# Minibinder mutations against a putative gamma-glutamylcyclotransferase

The target is a putative gamma-glutamylcyclotransferase from Alphaproteobacteria.

Target sequence: MNLKMEEVETKTLFFYGTLRDERVREIVIGDHIKQFNLIDGYLIGYKLHRVKNANYPLILRDPSSKVKICGLIAMGLDEKIVRILDIFEGKNYSRAEVVAFQAFDDTEVMSEIYMPKGSLQYSEEWIYEDWYRHEREFFFQYDFGIEGVRSPD

Starting binder sequence: MDYYVQLFIALINHNKLQNEEDLEDFSRAYLEELGKGDLTPEARAEVDRIIDRIRADFRAGIVPEHLTAQ

The two are predicted to dock like this:
């Protein structure tokens, strides 16, 4: 019987939240960051909200929305990187399949995002630029234990 | 500080562990993924010390909010 060896697969993820930040990726992924490609992309039919009492977002389906949720398409992620990312996102999130679009030509790319899987409470709309300017320092302090990480002005 | 120790601290702070079972599940996942070739013996010992400290805190009824990088 010819049994095919299981191939080492890579995955494509869409980073809509704090993983859009280069310093976050450096901490979470480290030297592995050189092993995959990042391109600008977006989602349609979603909305972002701040997780209540946290400095990071969750994503919700919003099928009627035409707003582009900008982020990064990460292509060529090997299994180890994906496992580290799963550990980072934790038990309140799971990967779900989505269609992302490349920003430069709107080409469809099959991807995955981290969706909330529990009853996480959320509050106001989350905007990456506002997080970058106002919450990023606190995110590094509270979620990474690193003080003094200021965003460039 | 060693990168993998810093990563452990970041991941554990982000996961907001609430009890000893959470700590053991998280630590097992981390060490299964990274403890077999990415950690120097010195870094592994530091990770083990941090785990032991957090375990002791939970057994004393303390819930850690975050860890400071050394």
């Amino acid at each position: 019987m010819n049994l095919k060896m299981e191939e080492v697969e890579t995955k494509t993820l869409f980073f809509y939240g704090t993983l859009r930040d280069e310093r976050v990726r450096e901490i979470v992924i480290g030297d592995h960051i050189k092993q995959f490609n990042l391109i600008d992309g977006y989602l349609i039919g979603y909305k972002l909200h701040r997780v209540k009492n946290a400095n990071y977002p969750l994503i919700l389906r919003d099928p009627s929305s035409k707003v582009k949720i900008c982020g990064l398409i990460a292509m060529g992620l090997d299994e180890k990187i994906v496992r580290i990312l799963d550990i980072f996102e934790g038990k309140n999130y799971s990967r779900a399949e989505v269609v992302a679009f490349q920003a430069f030509d709107d080409t469809e790319v099959m991807s995955e995002i981290y969706m909330p899987k529990g009853s996480l409470q959320y509050s106001e709309e989350w905007i990456y630029e506002d997080w970058y300017r106002h919450e990023r320092e606190f995110f590094f302090q509270y979620d990474f234990g690193i003080e003094g990480v200021r965003s460039p002005d | 500080m060693d990168y993998y120790v810093q990563l452990f601290i970041a991941l554990i702070n982000h996961n907001k562990l609430q009890n000893e079972e959470d700590l053991e599940d998280f630590s097992r996942a981390y060490l299964e993924e990274l403890g077999k070739g990415d950690l120097t013996p010195e870094a592994r010992a530091e990770v083990d010390r941090i785990i032991d400290r957090i375990r002791a805190d939970f057994r004393a009824g303390i819930v850690p909010e975050h860890l400071t990088a050394q």

Every structure and outcome here is computed, and none has been confirmed by experiment.

## 1. Positions 3 and 16

The starting binder is the incumbent, the best design so far. Its Y3, in helix 1, hydrogen-bonds to the backbone of target I27 and G30. Its loop residue K16 bonds to the backbone of target Y142 and forms a salt bridge with D143. Would one anticipate a drop in predicted binding from Y to L at position 3 with K to R at position 16?

Result: Yes, weaker binding is predicted, and the incumbent stays. The binder cannot be placed with confidence. Leucine lacks tyrosine's hydrogen-bonding hydroxyl, which may matter, but either mutation could be responsible.

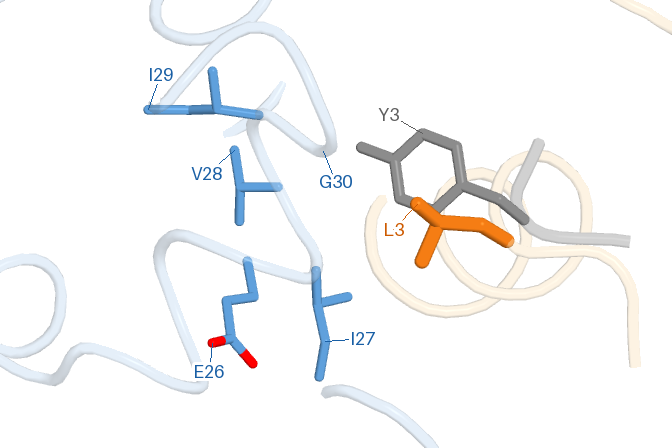
Y to L at position 3 near target I27 and G30, with the old side chain gray, the new one orange and target residues blue. Throughout, dashed lines are the polar contacts of just the one model drawn; the discussion ignores those that don't recur across predictions.

## 2. Position 11

Binder L11, in helix 1, rests against target I87 and F88. Would you expect L to F at position 11 to destabilise the complex?

Result: No, the complex is predicted to be stabilised, and this design becomes the incumbent. F11 keeps both partners and reaches target V28 and I84, so the larger ring probably fills this hydrophobic patch better. The binder shifts, bringing its Q6 against target I146 and drawing its Y3 off target G30.

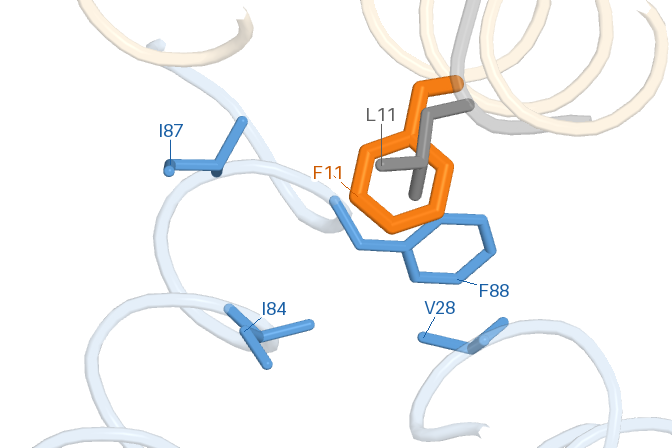
L to F at position 11, with target V28, I84, I87 and F88.

## 3. Position 66

Binder H66, in the C-terminal loop, lies against target Y142 and D143 and hydrogen-bonds to the Y142 backbone. Would H to R at position 66 hurt how the binder sticks?

Result: Yes, it is predicted to hurt, so the incumbent stands. R66 touches only target Y142, without the hydrogen bond, and makes no salt bridge to D143. The long side chain may be poorly placed to use its charge.

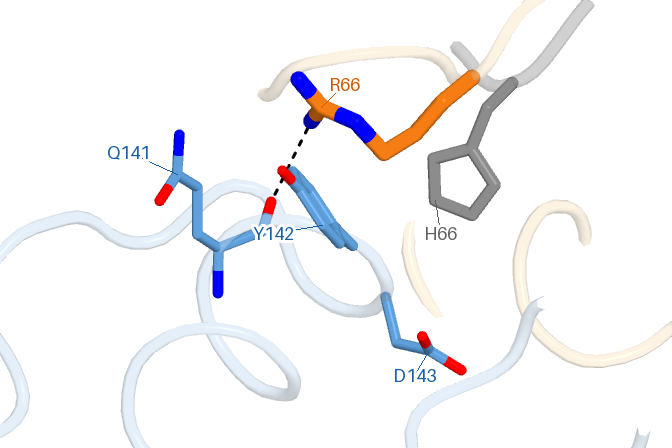
H to R at position 66, with target Q141, Y142 and D143.

## 4. Position 22

Binder D22, in helix 2, forms a salt bridge with target K91. Would one expect the variant with D to Q at position 22 to bind less well than the incumbent?

Result: Yes, weaker binding is predicted, and D22 is retained. Q22 finds no lasting partner on the target. Replacing the carboxylate with a neutral amide removes the attraction to lysine, which likely contributes to the loss.

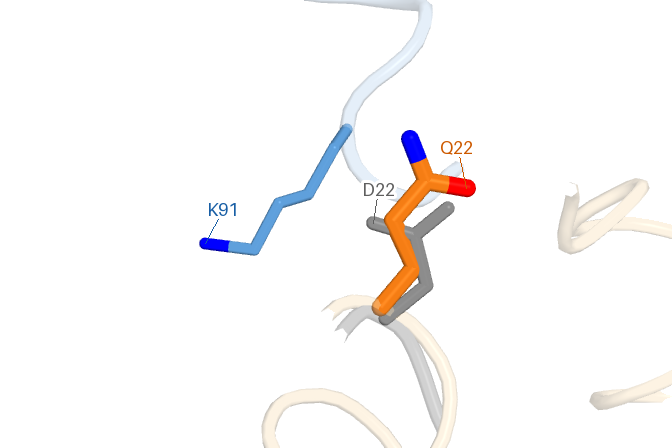
D to Q at position 22, with target K91.

## 5. Position 66

Binder H66 still touches target Y142 and D143 and bonds to the Y142 backbone. Would you expect H to F at position 66 to destabilise the complex?

Result: Yes, the modelled complex is less stable, and the mutation is dropped. F66 leans on target Q141 and Y142, but its ring cannot replace the hydrogen bond. This polar stretch may suit a polar partner better. Binder Q6 and L7 also lose their contacts with target I146 and I27, respectively.

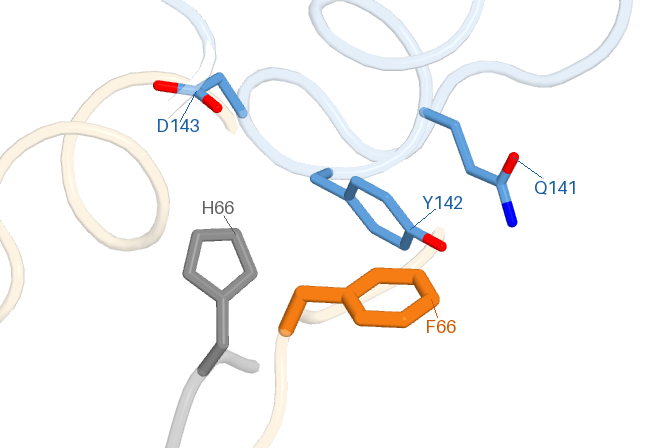
H to F at position 66, with target Q141, Y142 and D143.

## 6. Position 14

Binder H14, in helix 1, sits against target Y56, F88 and E89 and hydrogen-bonds to E89. Would H to K at position 14 hurt the binder's hold?

Result: Yes, it is predicted to hurt badly, and H14 stays. K14 still touches target Y56 and F88 and even forms a salt bridge with E89, so the contacts alone do not explain the drop. A flat ring may fit beside these aromatics better than a flexible, charged chain.

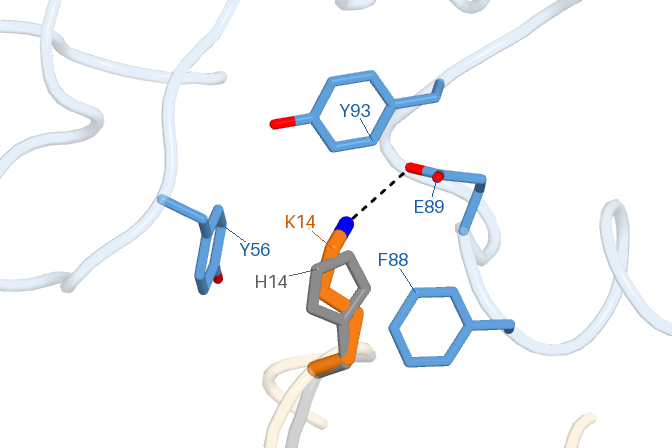
H to K at position 14, with target Y56, F88, E89 and Y93.

## 7. Position 22

Binder D22 remains paired with target K91. Would one anticipate poorer predicted binding from D to E at position 22?

Result: Yes, poorer binding is expected, leaving the incumbent in place. E22 keeps the salt bridge and also packs against target K91, so no lost contact accounts for this. Glutamate and glutamine are both longer than aspartate, which suggests that length matters here.

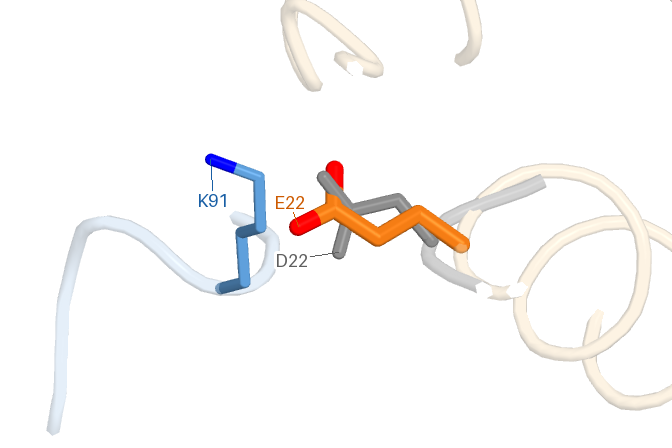
D to E at position 22, with target K91.

## 8. Positions 33 and 34

In helix 2, binder E33 touches target R83 and I87, forming a salt bridge with R83, while binder L34 touches target I84. Would you expect E to V at position 33 with L to F at position 34 to destabilise the complex?

Result: No, a more stable complex is predicted, and both mutations enter the incumbent. V33 packs against target K80, R83 and I87, F34 stays on I84, and binder E32 takes over the salt bridge. Added nonpolar packing with the charge pair preserved may explain the gain, though neither mutation can be credited alone.

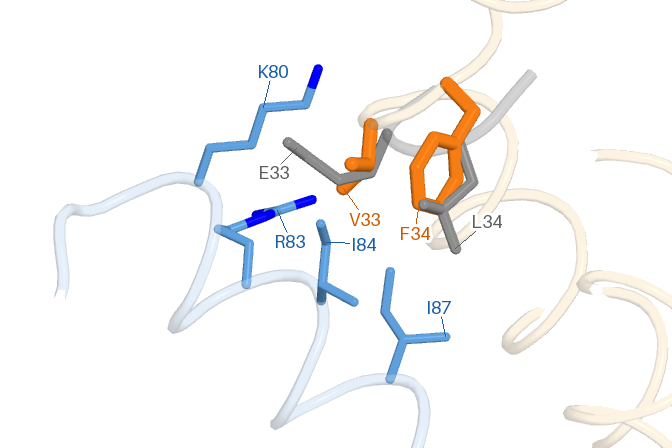
E to V at position 33 and L to F at position 34, with target K80, R83, I84 and I87.

## 9. Position 7

Binder L7, in helix 1, contacts target I27. Would L to F at position 7 hurt how the binder sticks?

Result: Yes, a large loss is predicted, so L7 is kept. F7 touches target I27 and G30, but binder H14 loses target F139, and binder N15 loses its bond to the backbone of target F88. The bulky ring may disturb how the helix is seated.

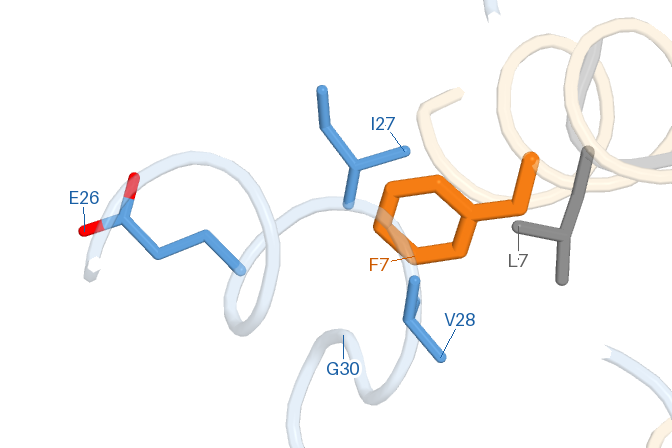
L to F at position 7, with target E26, I27, V28 and G30.

## 10. Positions 3 and 30

Binder Y3 hydrogen-bonds to the backbone of target I27, and binder Y30, in helix 2, only grazes target I87. Would one anticipate a fall in predicted binding from Y to E at position 3 with Y to P at position 30?

Result: Yes, far weaker binding is predicted, and both are discarded. No reliable binding arrangement emerges. Proline may break helix 2, and glutamate removes an aromatic ring while adding charge near acidic target E26, but the effects cannot be separated.

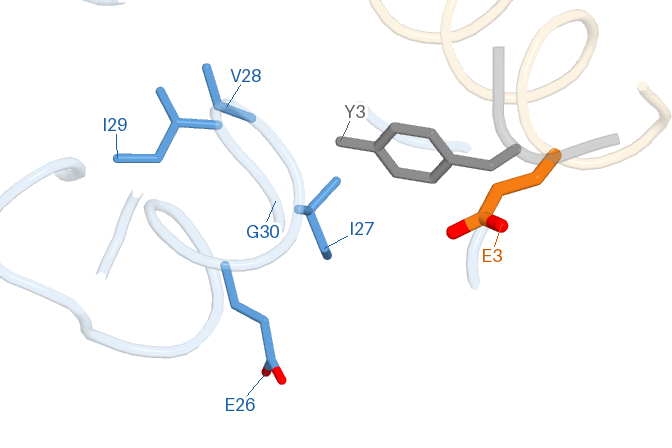
Y to E at position 3, with target E26 through G30.

## 11. Position 66

In the present incumbent, binder H66 simply rests on target Y142. Would you expect H to Q at position 66 to destabilise the complex?

Result: No, predicted stability stays about the same, and the incumbent is unchanged. Q66 keeps that contact and hydrogen-bonds to the backbone of target Q141 and Y142. A neutral polar side chain seems tolerated, although the new bonds bring no clear gain, perhaps because they merely replace bonds to water.

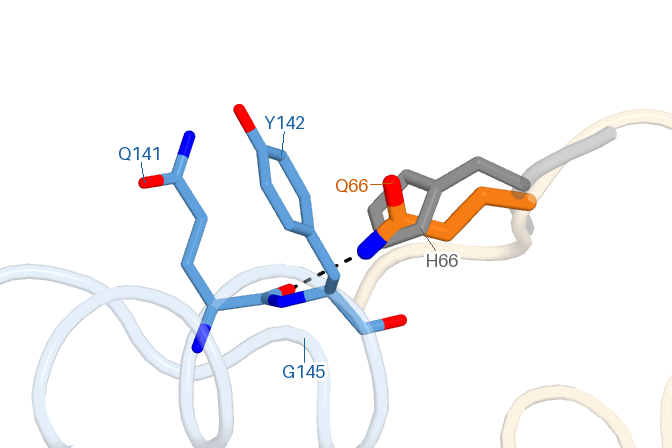
H to Q at position 66, with target Q141, Y142 and G145.

## 12. Position 15

Binder N15, at the end of helix 1, hydrogen-bonds to the backbone of target I87 and F88. Would N to L at position 15 hurt the binder's hold?

Result: No, it is actually predicted to help, making this the new incumbent. L15 trades those bonds for packing against target I87. The binder shifts, and its Y3 and L7 meet target E26, with Y3 bonding there instead of to I27. The gain may come from covering the hydrophobic isoleucine, from the new seating, or both.

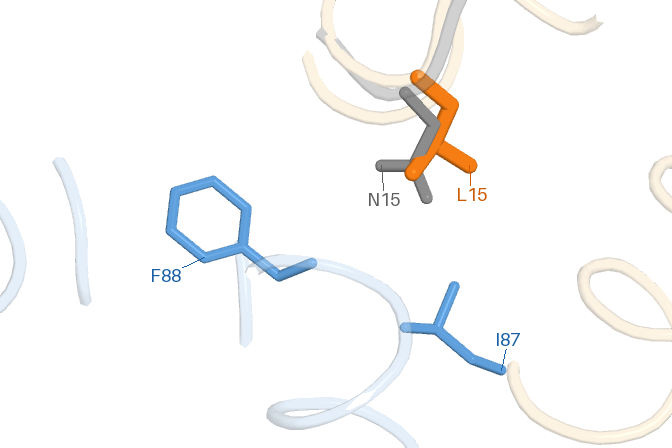
N to L at position 15, with target I87 and F88 and the old binder overlaid on the new pose.

## 13. Position 10

Binder A10, in helix 1, nestles against target I27, F144 and I146. Would one expect the variant with A to F at position 10 to bind less well?

Result: Yes, weaker binding is expected, so A10 remains. F10 has the same partners, but the binder moves, and its Y3 and L7 leave target E26. There is probably too little room for a ring without displacing the helix.

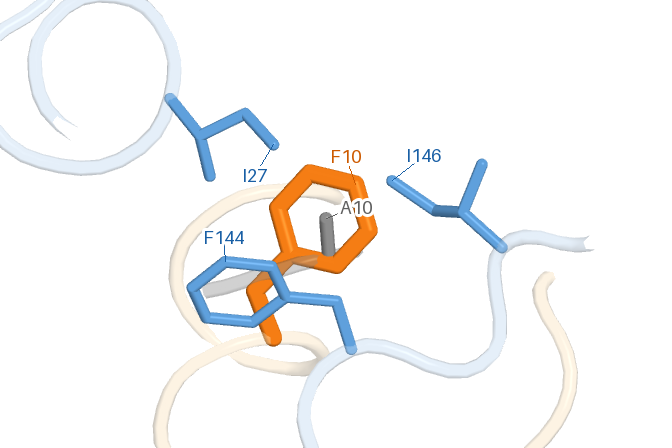
A to F at position 10, with target I27, F144 and I146.

## 14. Positions 3 and 29

Binder Y3 packs against target E26 and hydrogen-bonds to it, while binder A29, in helix 2, touches target R83. Would you expect Y to F at position 3 with A to S at position 29 to destabilise the complex?

Result: Yes, strong destabilisation is predicted, and neither is kept. The binder shifts, F3 moving to target G30 and S29 to target I87, while binder L7 and A10 lose target I27. The missing hydroxyl may release helix 1, but serine, which favors helices less than alanine, could also contribute.

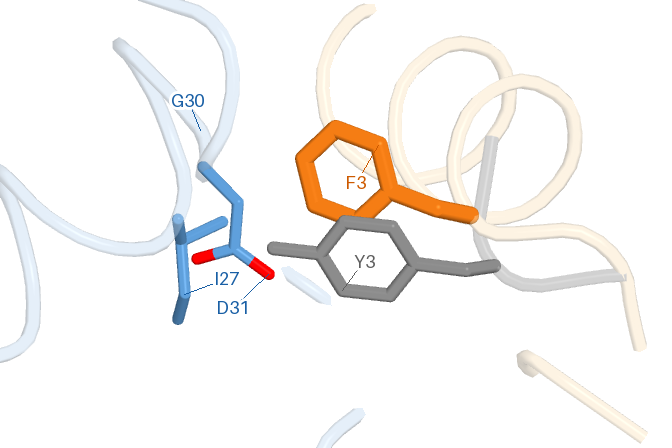
Y to F at position 3, with target I27, G30 and D31 and the old binder overlaid on the new pose.

## 15. Positions 29 and 66

Binder A29 contacts target R83, and binder H66 now just brushes target Y142 and D143. Would A to F at position 29 with H to L at position 66 hurt how the binder sticks?

Result: Yes, they are predicted to hurt greatly, and the incumbent holds. F29 packs against target R83 and I87, and L66 against target Y142, yet binder Y3 and L7 lose target E26. Crowding at position 29 is plausible, but the share of each mutation is unknown.

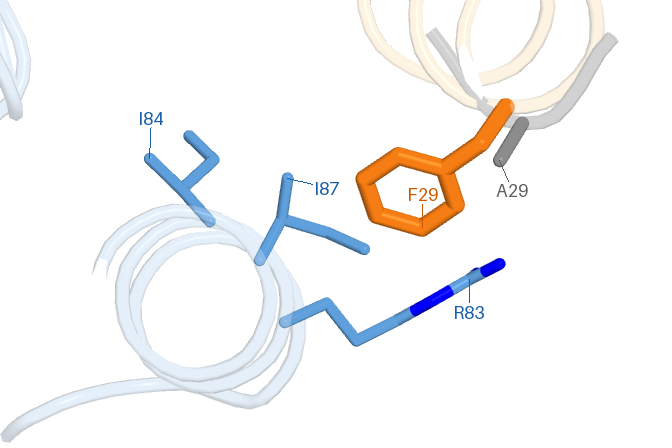
A to F at position 29, with target R83, I84 and I87 and the old binder overlaid on the new pose.

## 16. Position 11

Binder F11 lies against target V28, I84 and F88. Would one anticipate a drop in predicted binding from F to L at position 11?

Result: Yes, weaker binding is predicted, so F11 stays. L11 reaches only target F88, and the binder shifts away from target E26. Together with design 2, this reversal suggests that the larger side chain is needed to span the patch.

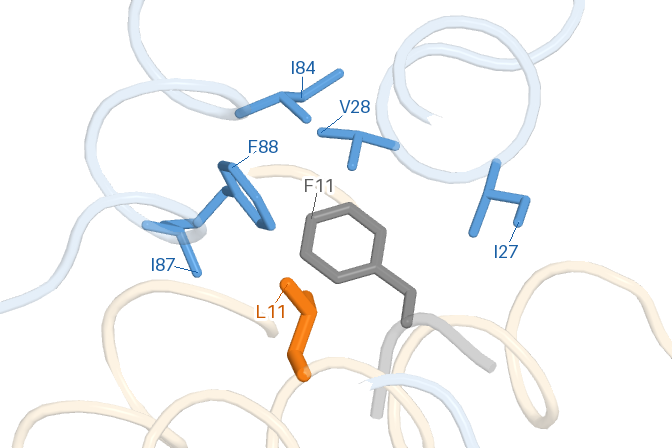
F to L at position 11, with target I27, V28, I84, I87 and F88.

## What the predictions favor

Design 12 is the best overall, with a confidently modelled interface and far better predicted binding than the start. It carries L to F at position 11, N to L at position 15, E to V at position 33 and L to F at position 34.

Final binder sequence: MDYYVQLFIAFINHLKLQNEEDLEDFSRAYLEVFGKGDLTPEARAEVDRIIDRIRADFRAGIVPEHLTAQ

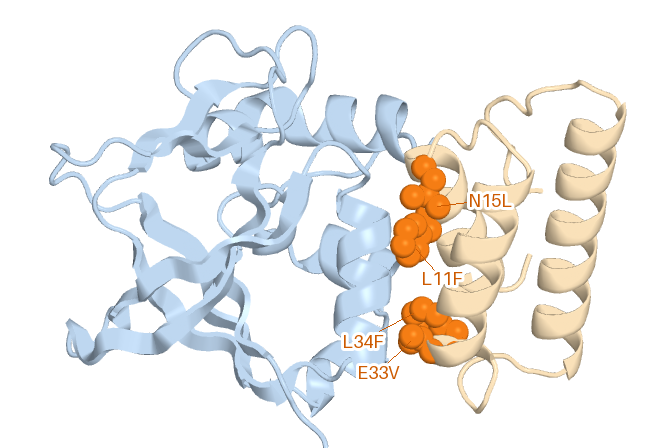
The final complex, with the target pale blue, the binder pale orange and the side chains that differ from the start as orange spheres.

The predictions favor hydrophobic cover for target V28, I84, I87 and F88, with an aromatic ring at binder position 11, leucine at 15, and binder F26 and Y30 alongside. Binder V33 and F34 are favored as a pair. In the final model, V33 meets target H32, K80 and I81, and F34 meets target I29, G30 and H32.

Among polar contacts, the predictions favor binder H14 between target F88 and F144, bonding to D143, and the short, acidic binder D22 opposite target K91. Binder Y3, bonded to target E26, is worth keeping, although it was only ever replaced alongside another mutation. Position 66 accepts histidine or glutamine.

The predictions disfavor phenylalanine at binder positions 7 and 10, where leucine and alanine fit against target I27. They also disfavor lysine at 14, longer side chains at 22, and arginine or phenylalanine at 66. Replacing binder A29 or putting proline in helix 2 looks risky, though the evidence comes only from paired mutations.